Engineer: Which surface of the target, small ribosomal subunit protein bS6, does this 73-residue minibinder cover?

Target: MFFSRRILVTELTNDYELVAIYSPEASQVETDESIKVINDFVSNNNGVVSEHDEWGMKRLAYPIKKFTEGNYSLIKFSILNDKINELNGMLQMNESILRHLITKV

Starting binder: QEEEEEEIEELKEYLKKSNLGKIAAEILARGRKATESEIKEIARPYLVFDNEDAIELIKDVLRLVFGFEIEEQ

In silico complex, binder last:
Amino acid sequence: MFFSRRILVTELTNDYELVAIYSPEASQVETDESIKVINDFVSNNNGVVSEHDEWGMKRLAYPIKKFTEGNYSLIKFSILNDKINELNGMLQMNESILRHLITKV
Amino acid sequence: QEEEEEEIEELKEYLKKSNLGKIAAEILARGRKATESEIKEIARPYLVFDNEDAIELIKDVLRLVFGFEIEEQ
Repeated sequence: MFFSRRILVTELTNDYELVAIYSPEASQVETDESIKVINDFVSNNNGVVSEHDEWGMKRLAYPIKKFTEGNYSLIKFSILNDKINELNGMLQMNESILRHLITKV
Repeated sequence: QEEEEEEIEELKEYLKKSNLGKIAAEILARGRKATESEIKEIARPYLVFDNEDAIELIKDVLRLVFGFEIEEQ
């Protein structure tokens, strides 16, 4: 008895949600560039951004780095499973992002 | 001013289908107060990276959008 298993040549993706708080001192250009970098990284790694919702400037419950407000955004996306760590590192290094949260769908 | 309150209510409705809304719903079953320890426990299955920034952001959204009272443990 014999069966063949197809070896997966495509890498597996998962669905994620990213919430990010952008600095109120970041210009719209800087914020747009950060969003573009995220979108490009996702699409370059077999992903798709399915939703992007900007909540706008909101008052923070507690200050972050002395800021009392921040720009909130939510992005729903898919990406290669083994690339989510690299995305997280890119977000941590982005000076325009005060905080971010990645959750798995 | 009234438009900002409407925006929060629309955001709350939108988020109910997100992971944050699911976390909020689980906490709501216990009342509108939660300890940080309870939030971490409820959020854990959703988190990819369990760091301080992630938990603090969850707390911010729970307070801002869902009106929860967060207690330290």

Analyst: Mostly a face of its beta sheet, where the target's hydrophobic Val19, Ile21, Trp55 and Leu101 are flanked by its basic Lys58 and Arg99. The binder also reaches a target helix at Ile84 and the target loop carrying Ala61 and Tyr62. All structures and binding effects here are computed, and none has been tested experimentally.

Engineer: Binder Asp60 forms a salt bridge with target Arg99, and binder Val61 rests against target Trp55. Assume we change aspartate 60 to asparagine and valine 61 to arginine. Is binding predicted to drop?

Analyst: Yes, it's predicted to drop. Asn60 hydrogen-bonds to the target's Ala61 backbone, and Arg61 to its Arg59 backbone and Tyr72. These bonds may not repay the lost contacts, though neither substitution can be blamed alone. The starting binder remains the working design.

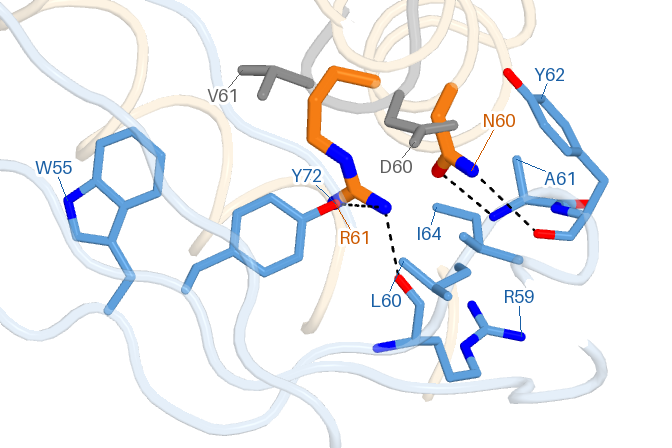
Aspartate 60 to asparagine and valine 61 to arginine, with old side chains gray, new ones orange, and target residues including Trp55, Ala61 and Tyr72 blue. These views use one predicted model apiece and draw its polar contacts as dashes; the text follows the consensus of the predictions, so the two can differ.

Engineer: Binder Leu47, in a loop, only grazes target Leu101, Ile102 and Thr103. Might leucine 47 to glutamine be expected to bind more poorly?

Analyst: Yes, poorer binding is expected. Gln47 still brushes target Leu101 and Ile102, and such light contacts don't explain the decline.

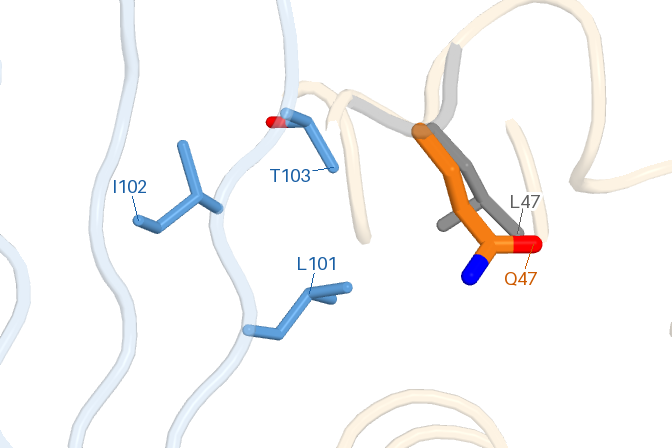
Leucine 47 to glutamine beside target Leu101, Ile102 and Thr103.

Engineer: Binder Glu4 has no steady target contact, while binder Glu56 lies against target Arg99. With glutamate 4 to aspartate and glutamate 56 to aspartate, does the mutant bind less well?

Analyst: No, it's predicted to bind just as well. Asp56 gains a salt bridge to target Arg99 while binder Asp53 loses its own, so the exchange may simply cancel out.

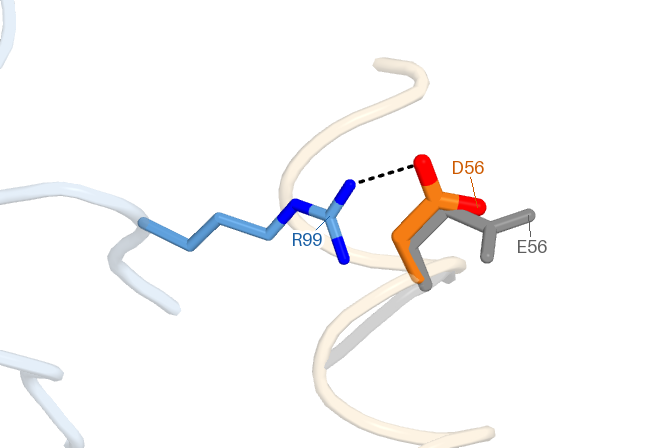
Glutamate 56 to aspartate beside target Arg99.

Engineer: Glu7, in the binder's first helix, pairs with the charge of target Lys58. If we change glutamate 7 to tyrosine, would you call the result stronger or weaker?

Analyst: Neither; predicted binding is comparable. Tyr7 lies against target Lys58 and Arg59, hydrogen-bonding to the latter's backbone. Binder Glu10 takes over the salt bridge, which may keep things even.

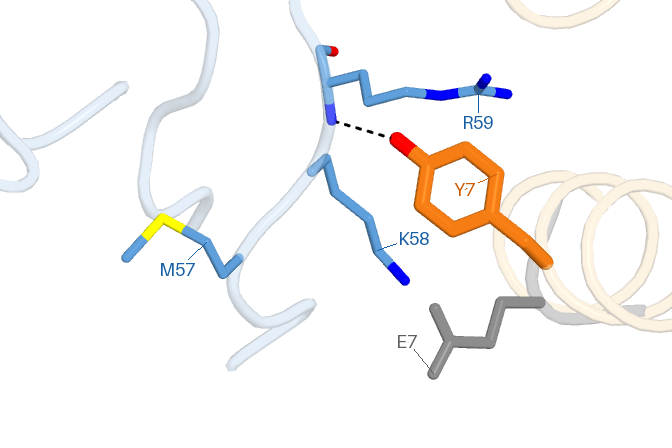
Glutamate 7 to tyrosine near target Lys58 and Arg59, with the old binder overlaid on the new pose.

Engineer: Back to binder Asp60 and its salt bridge with target Arg99. Would aspartate 60 to arginine bind better or worse than the working design?

Analyst: Neither; about the same in the predictions. Arg60 meets target Tyr62 and Ile64 and hydrogen-bonds to the target backbone at Tyr62 and Pro63. That may offset placing a positive charge near Arg99.

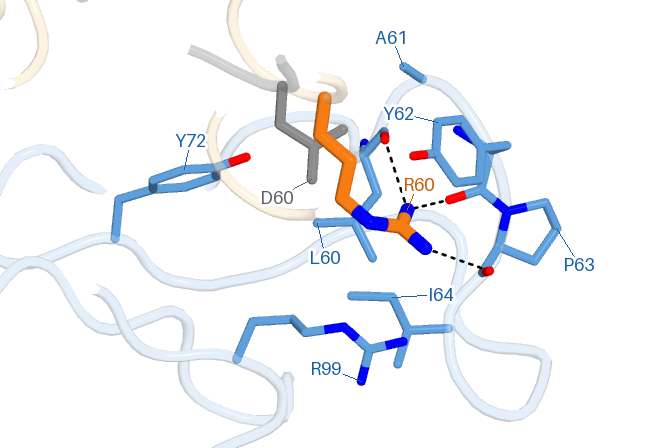
Aspartate 60 to arginine among target Tyr62, Pro63, Ile64 and Arg99.

Engineer: Binder Leu11 touches target Trp55, and binder Leu57 nestles among target Val19, Ile21, Arg99, His100 and Leu101. Your verdict on leucine 11 to glutamate with leucine 57 to lysine: help, hindrance or neither?

Analyst: Neither, really, as modeled. Glu11 has no steady contact, the binder shifts, and Lys57 hydrogen-bonds to target Asn88 and His100. The new placement may compensate for the lost hydrophobic packing. We still keep the starting sequence.

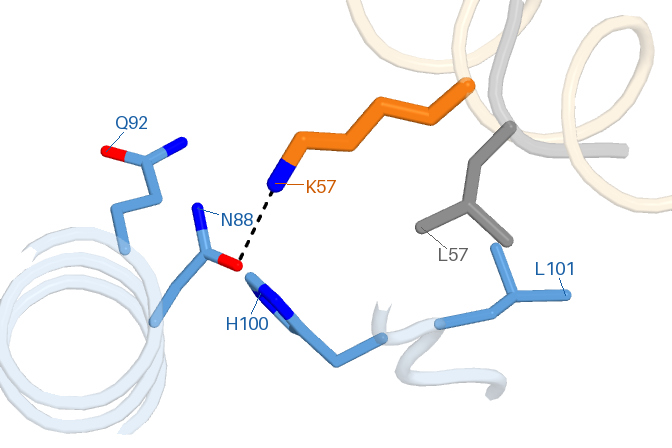
Leucine 57 to lysine near target Asn88 and His100, with the old binder overlaid on the new pose.

Engineer: Leu64, in the binder's fourth helix, leans on target Lys58 and Tyr72. Assume leucine 64 to arginine is introduced. Is binding predicted to drop?

Analyst: No, it's predicted to rise greatly, and this mutant becomes the working design. Arg64 lies against target Arg59 and Ala61 and hydrogen-bonds to the Arg59 backbone. Binder Glu7 also bonds to that backbone, while binder Glu10 takes over its salt bridge with target Lys58. Arginine's long reach to a backbone oxygen plausibly outweighs the repulsion between the two arginines.

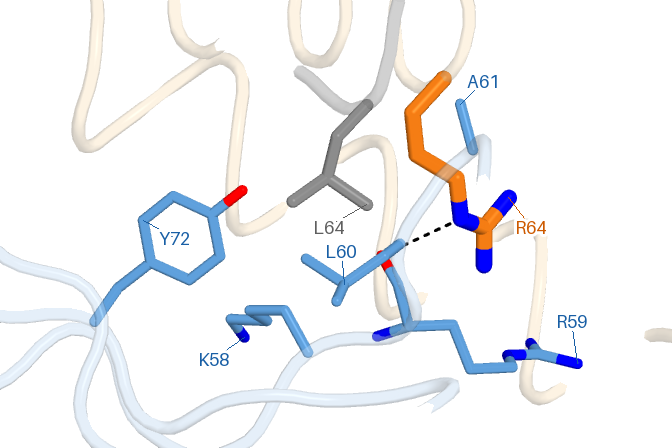
Leucine 64 to arginine beside target Lys58, Arg59, Ala61 and Tyr72.

Engineer: Binder Tyr14 now sits against target Trp55 and hydrogen-bonds to the target's Glu54 backbone. Might tyrosine 14 to arginine be expected to bind more poorly?

Analyst: Yes, far poorer binding is expected. Arg14 forms a salt bridge with target Asp53 but leaves Trp55, and binder Glu7 and Glu10 lose their hold on target Lys58. The new pairing may pull the first helix out of position.

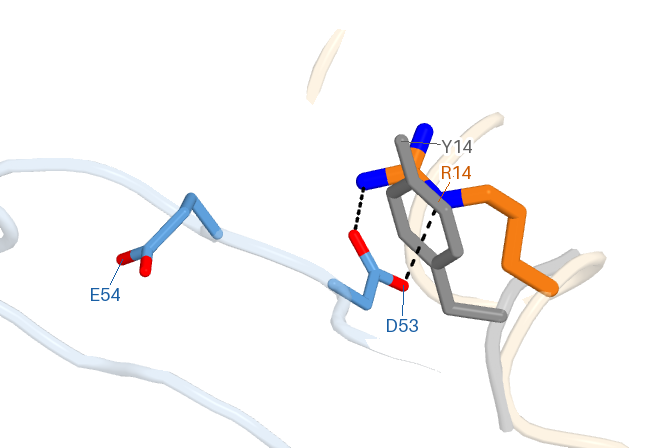
Tyrosine 14 to arginine near target Asp53 and Glu54, with the old binder overlaid on the new pose.

Engineer: The binder's loop residue Val48 touches target Tyr16, Ile84, Ile102, Thr103 and Lys104. Does the valine 48 to alanine mutant bind less well?

Analyst: No, just as well, by prediction. Ala48 still touches Tyr16 and Ile102 and retains valine's backbone hydrogen bond with Ile102, which probably matters more than side-chain bulk. The working design keeps valine.

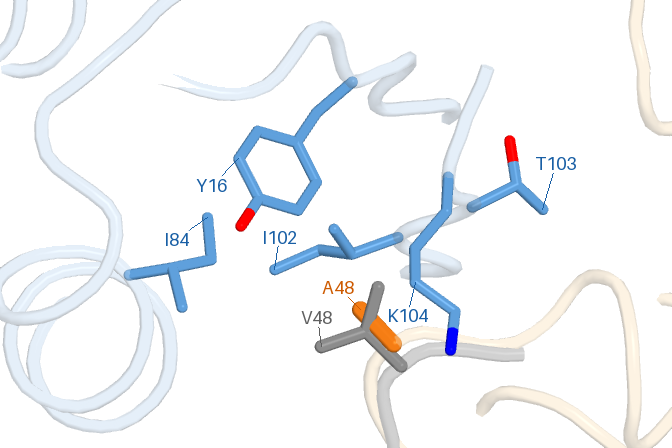
Valine 48 to alanine among target Tyr16, Ile84 and Ile102.

Engineer: Binder Asn19, in the second helix, hydrogen-bonds with target Glu17, Thr103 and Lys104. If asparagine 19 to lysine accompanies valine 48 to alanine, is the binder stronger or weaker?

Analyst: Neither; computed binding is comparable. Ala48 behaves as before. Lys19 keeps its backbone bond to Glu17 and rests against Thr103, suggesting that asparagine's side-chain hydrogen bonds are dispensable.

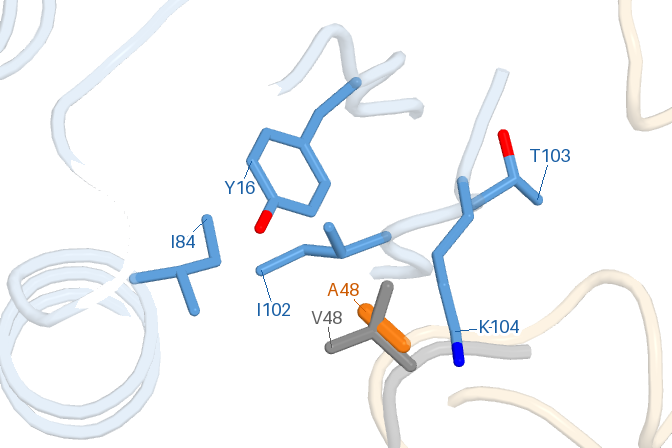
Valine 48 to alanine in the double mutant, near target Tyr16, Ile102 and Thr103.

Engineer: Binder Leu20 contacts target Val19, Trp55 and Leu101. Binder Tyr46 covers target Thr103 and pairs backbones with target Lys104. Would leucine 20 to isoleucine with tyrosine 46 to glutamate bind better or worse?

Analyst: Worse than the working design, the predictions say. Ile20 reaches only Leu101, and Glu46 keeps only the backbone bond. Thinner packing over the sheet is a likely cause, but either substitution could be responsible.

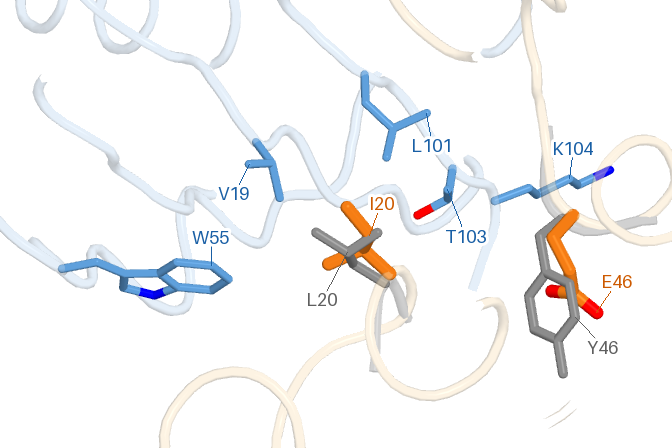
Leucine 20 to isoleucine and tyrosine 46 to glutamate, with target Val19, Trp55, Leu101 and Thr103.

Engineer: Lys16, in the binder's first helix, makes no lasting target contact. Is lysine 16 to serine a help, a hindrance or neither?

Analyst: Neither, as computed. Ser16 makes none either, so this side chain probably contributes little to the interface.

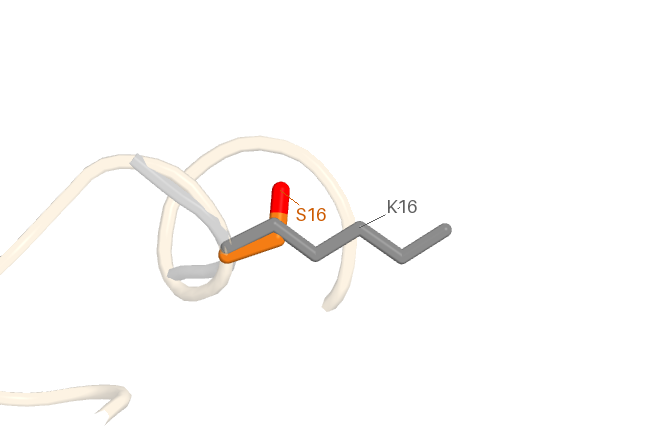
Lysine 16 to serine, with no target residue close enough to draw.

Engineer: Ser18, in a binder loop, just skims target Glu17, Trp55 and Leu74. Assume serine 18 to asparagine is introduced. Is binding predicted to drop?

Analyst: Yes, it's predicted to drop sharply. Asn18 presses against Leu74, while binder Glu7 and Glu10 lose contacts around target Lys58. The larger side chain may act as a wedge that displaces the first helix.

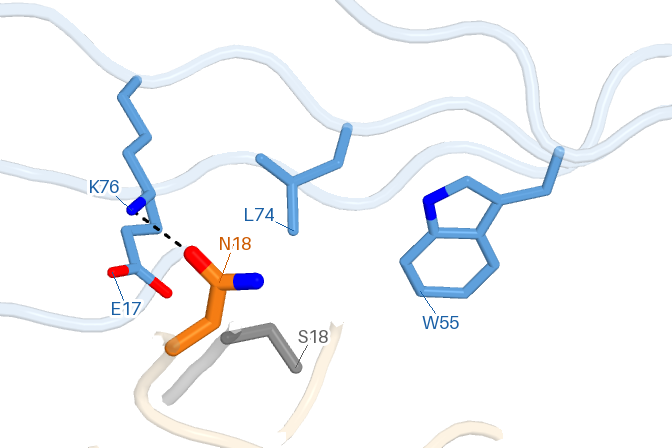
Serine 18 to asparagine beside target Glu17, Trp55 and Leu74.

Engineer: At that same lightly touching position, might serine 18 to tryptophan be expected to bind more poorly?

Analyst: Yes, much poorer binding is expected. Trp18 spreads over target Glu17, Leu74, Ile75 and Lys76, yet the same first-helix contacts vanish. Both mutants suggest that extra bulk here buys local contact at the expense of the overall fit.

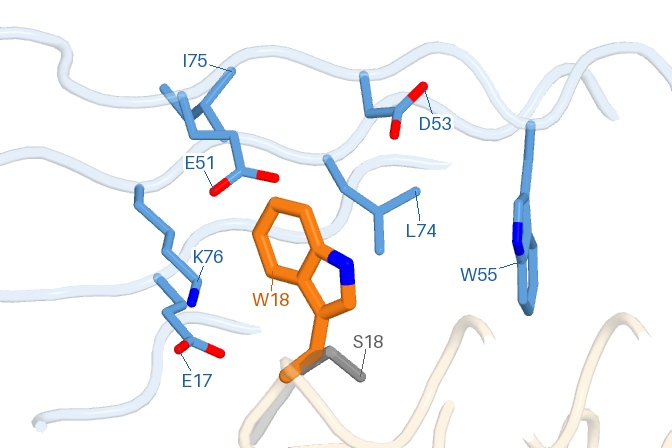
Serine 18 to tryptophan among target Glu17, Leu74, Ile75 and Lys76.

Engineer: Binder Leu47 lightly brushes the target strand from Leu101 to Lys104. Does leucine 47 to phenylalanine bind less well than the working design?

Analyst: Yes, less well in the predictions. Phe47 settles onto target Leu101, but binder Leu20 and Ile58 lose it. Since glutamine also fares worse, leucine's particular shape may support the surrounding packing.

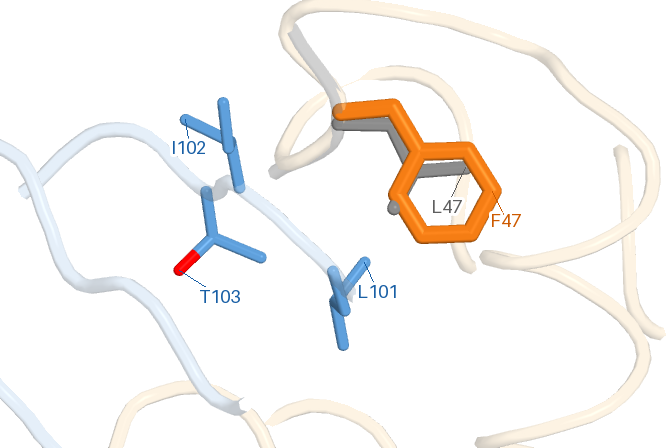
Leucine 47 to phenylalanine beside target Leu101, Ile102 and Thr103.

Engineer: Binder Leu57 still fills the patch around target Val19, Ile21 and Leu101. If we change leucine 57 to aspartate, would you call the result stronger or weaker?

Analyst: Far weaker, as modeled. Asp57 forms a salt bridge with target Arg99 but abandons the hydrophobic patch. A short, charged side chain probably cannot cover that surface. The lysine tolerated earlier has a longer reach, and comes with another substitution and a shifted pose.

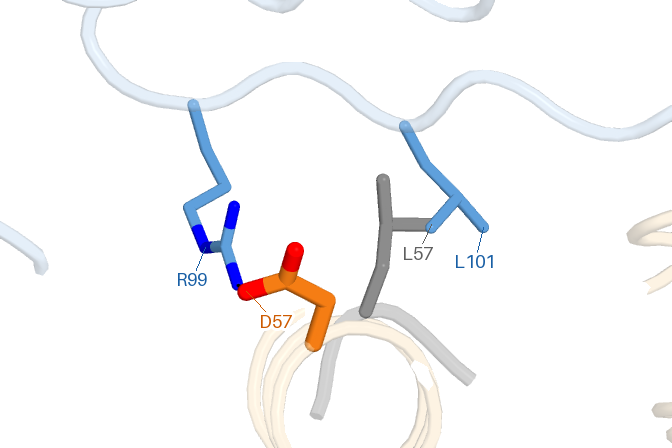
Leucine 57 to aspartate near target Arg99 and Leu101, with the old binder overlaid on the new pose.

Engineer: Binder Glu4 now forms a salt bridge with target Arg59. Binder Asp60 touches target Leu60 and hydrogen-bonds to target Ala61, Tyr62 and Tyr72. Would glutamate 4 to aspartate with aspartate 60 to glutamate bind better or worse?

Analyst: Better, by prediction, so both enter the working design. Asp4 keeps the salt bridge, and Glu60 lies against target Leu60 and Ala61, bonding to the latter's backbone. The contacts don't explain the gain, and neither substitution can take sole credit.

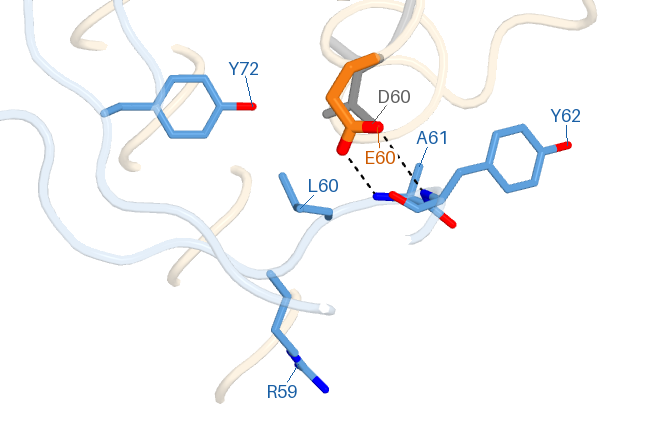
Aspartate 60 to glutamate beside target Leu60, Ala61, Tyr62 and Tyr72.

Engineer: Binder Tyr14 rests on target Asp53 and Trp55, while the binder's own Asp53 pairs with target Arg99. Your verdict on tyrosine 14 to asparagine with aspartate 53 to asparagine: help, hindrance or neither?

Analyst: Neither, really, in the predictions. Asn14 still touches Trp55, and Asn53 stays against Arg99 while hydrogen-bonding to the target's His100 backbone. Taken with the arginine mutant, this suggests that reaching Trp55 matters more at position 14 than having a ring.

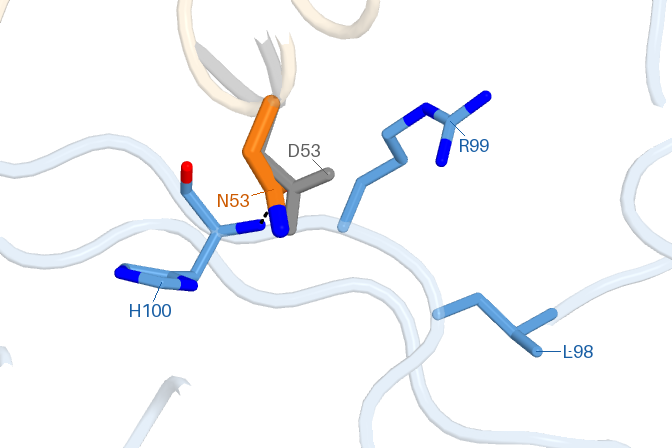
Aspartate 53 to asparagine beside target Leu98, Arg99 and His100.

Engineer: Binder Val48 still meets target Tyr16, Ile84 and Ile102 through Lys104. In this working design, does valine 48 to alanine bind less well?

Analyst: No, it's expected to bind just as well. Ala48 again keeps Tyr16, Ile102 and the backbone bond, which apparently suffice even though binder Tyr46 slips off target Thr103. Valine stays.

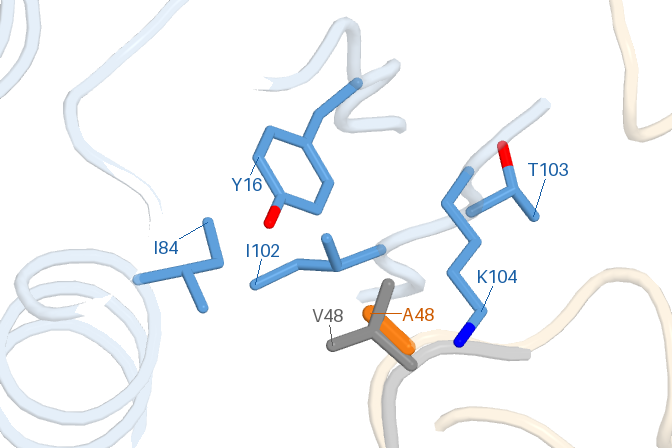
Valine 48 to alanine near target Tyr16, Ile84, Ile102 and Lys104.

Engineer: Which design comes out best overall?

Analyst: The one carrying glutamate 4 to aspartate, aspartate 60 to glutamate and leucine 64 to arginine. It's predicted to bind far better than the start, and its interface is modeled with confidence.

Final binder: QEEDEEEIEELKEYLKKSNLGKIAAEILARGRKATESEIKEIARPYLVFDNEDAIELIKEVLRRVFGFEIEEQ

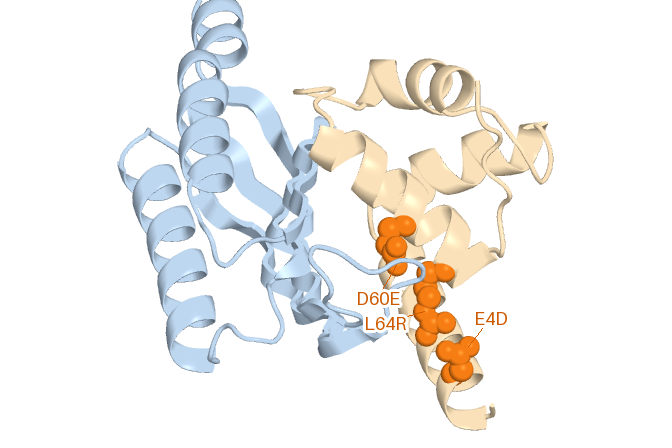
The whole final complex, with the target pale blue, the binder pale orange and side chains that differ from the start as orange spheres.

Engineer: What does this target want from a binder?

Analyst: The predictions favor a hydrophobic center with polar anchors at its edges. Binder Leu15, Leu20, Leu57 and Ile58 cover the patch around target Val19, Trp55 and Leu101, with a neutral side chain at binder position 14 reaching Trp55. Binder positions 46 and 48 pair backbones with the target's last strand, where alanine serves as well as valine at 48, and binder Phe49 rests on the neighboring target helix.

The clearest predicted gain comes from binder Arg64 reaching the target's Arg59 backbone. Around it, acidic residues at binder positions 4, 7, 10 and 60 meet the target stretch from Lys58 to Ala61. The predictions also favor keeping binder position 18 small and leucine at 47, and avoiding arginine at 14 and aspartate at 57. They disfavor isoleucine at 20 with glutamate at 46, and asparagine at 60 with arginine at 61. On this surface, a new salt bridge appears to be a poor trade for established packing.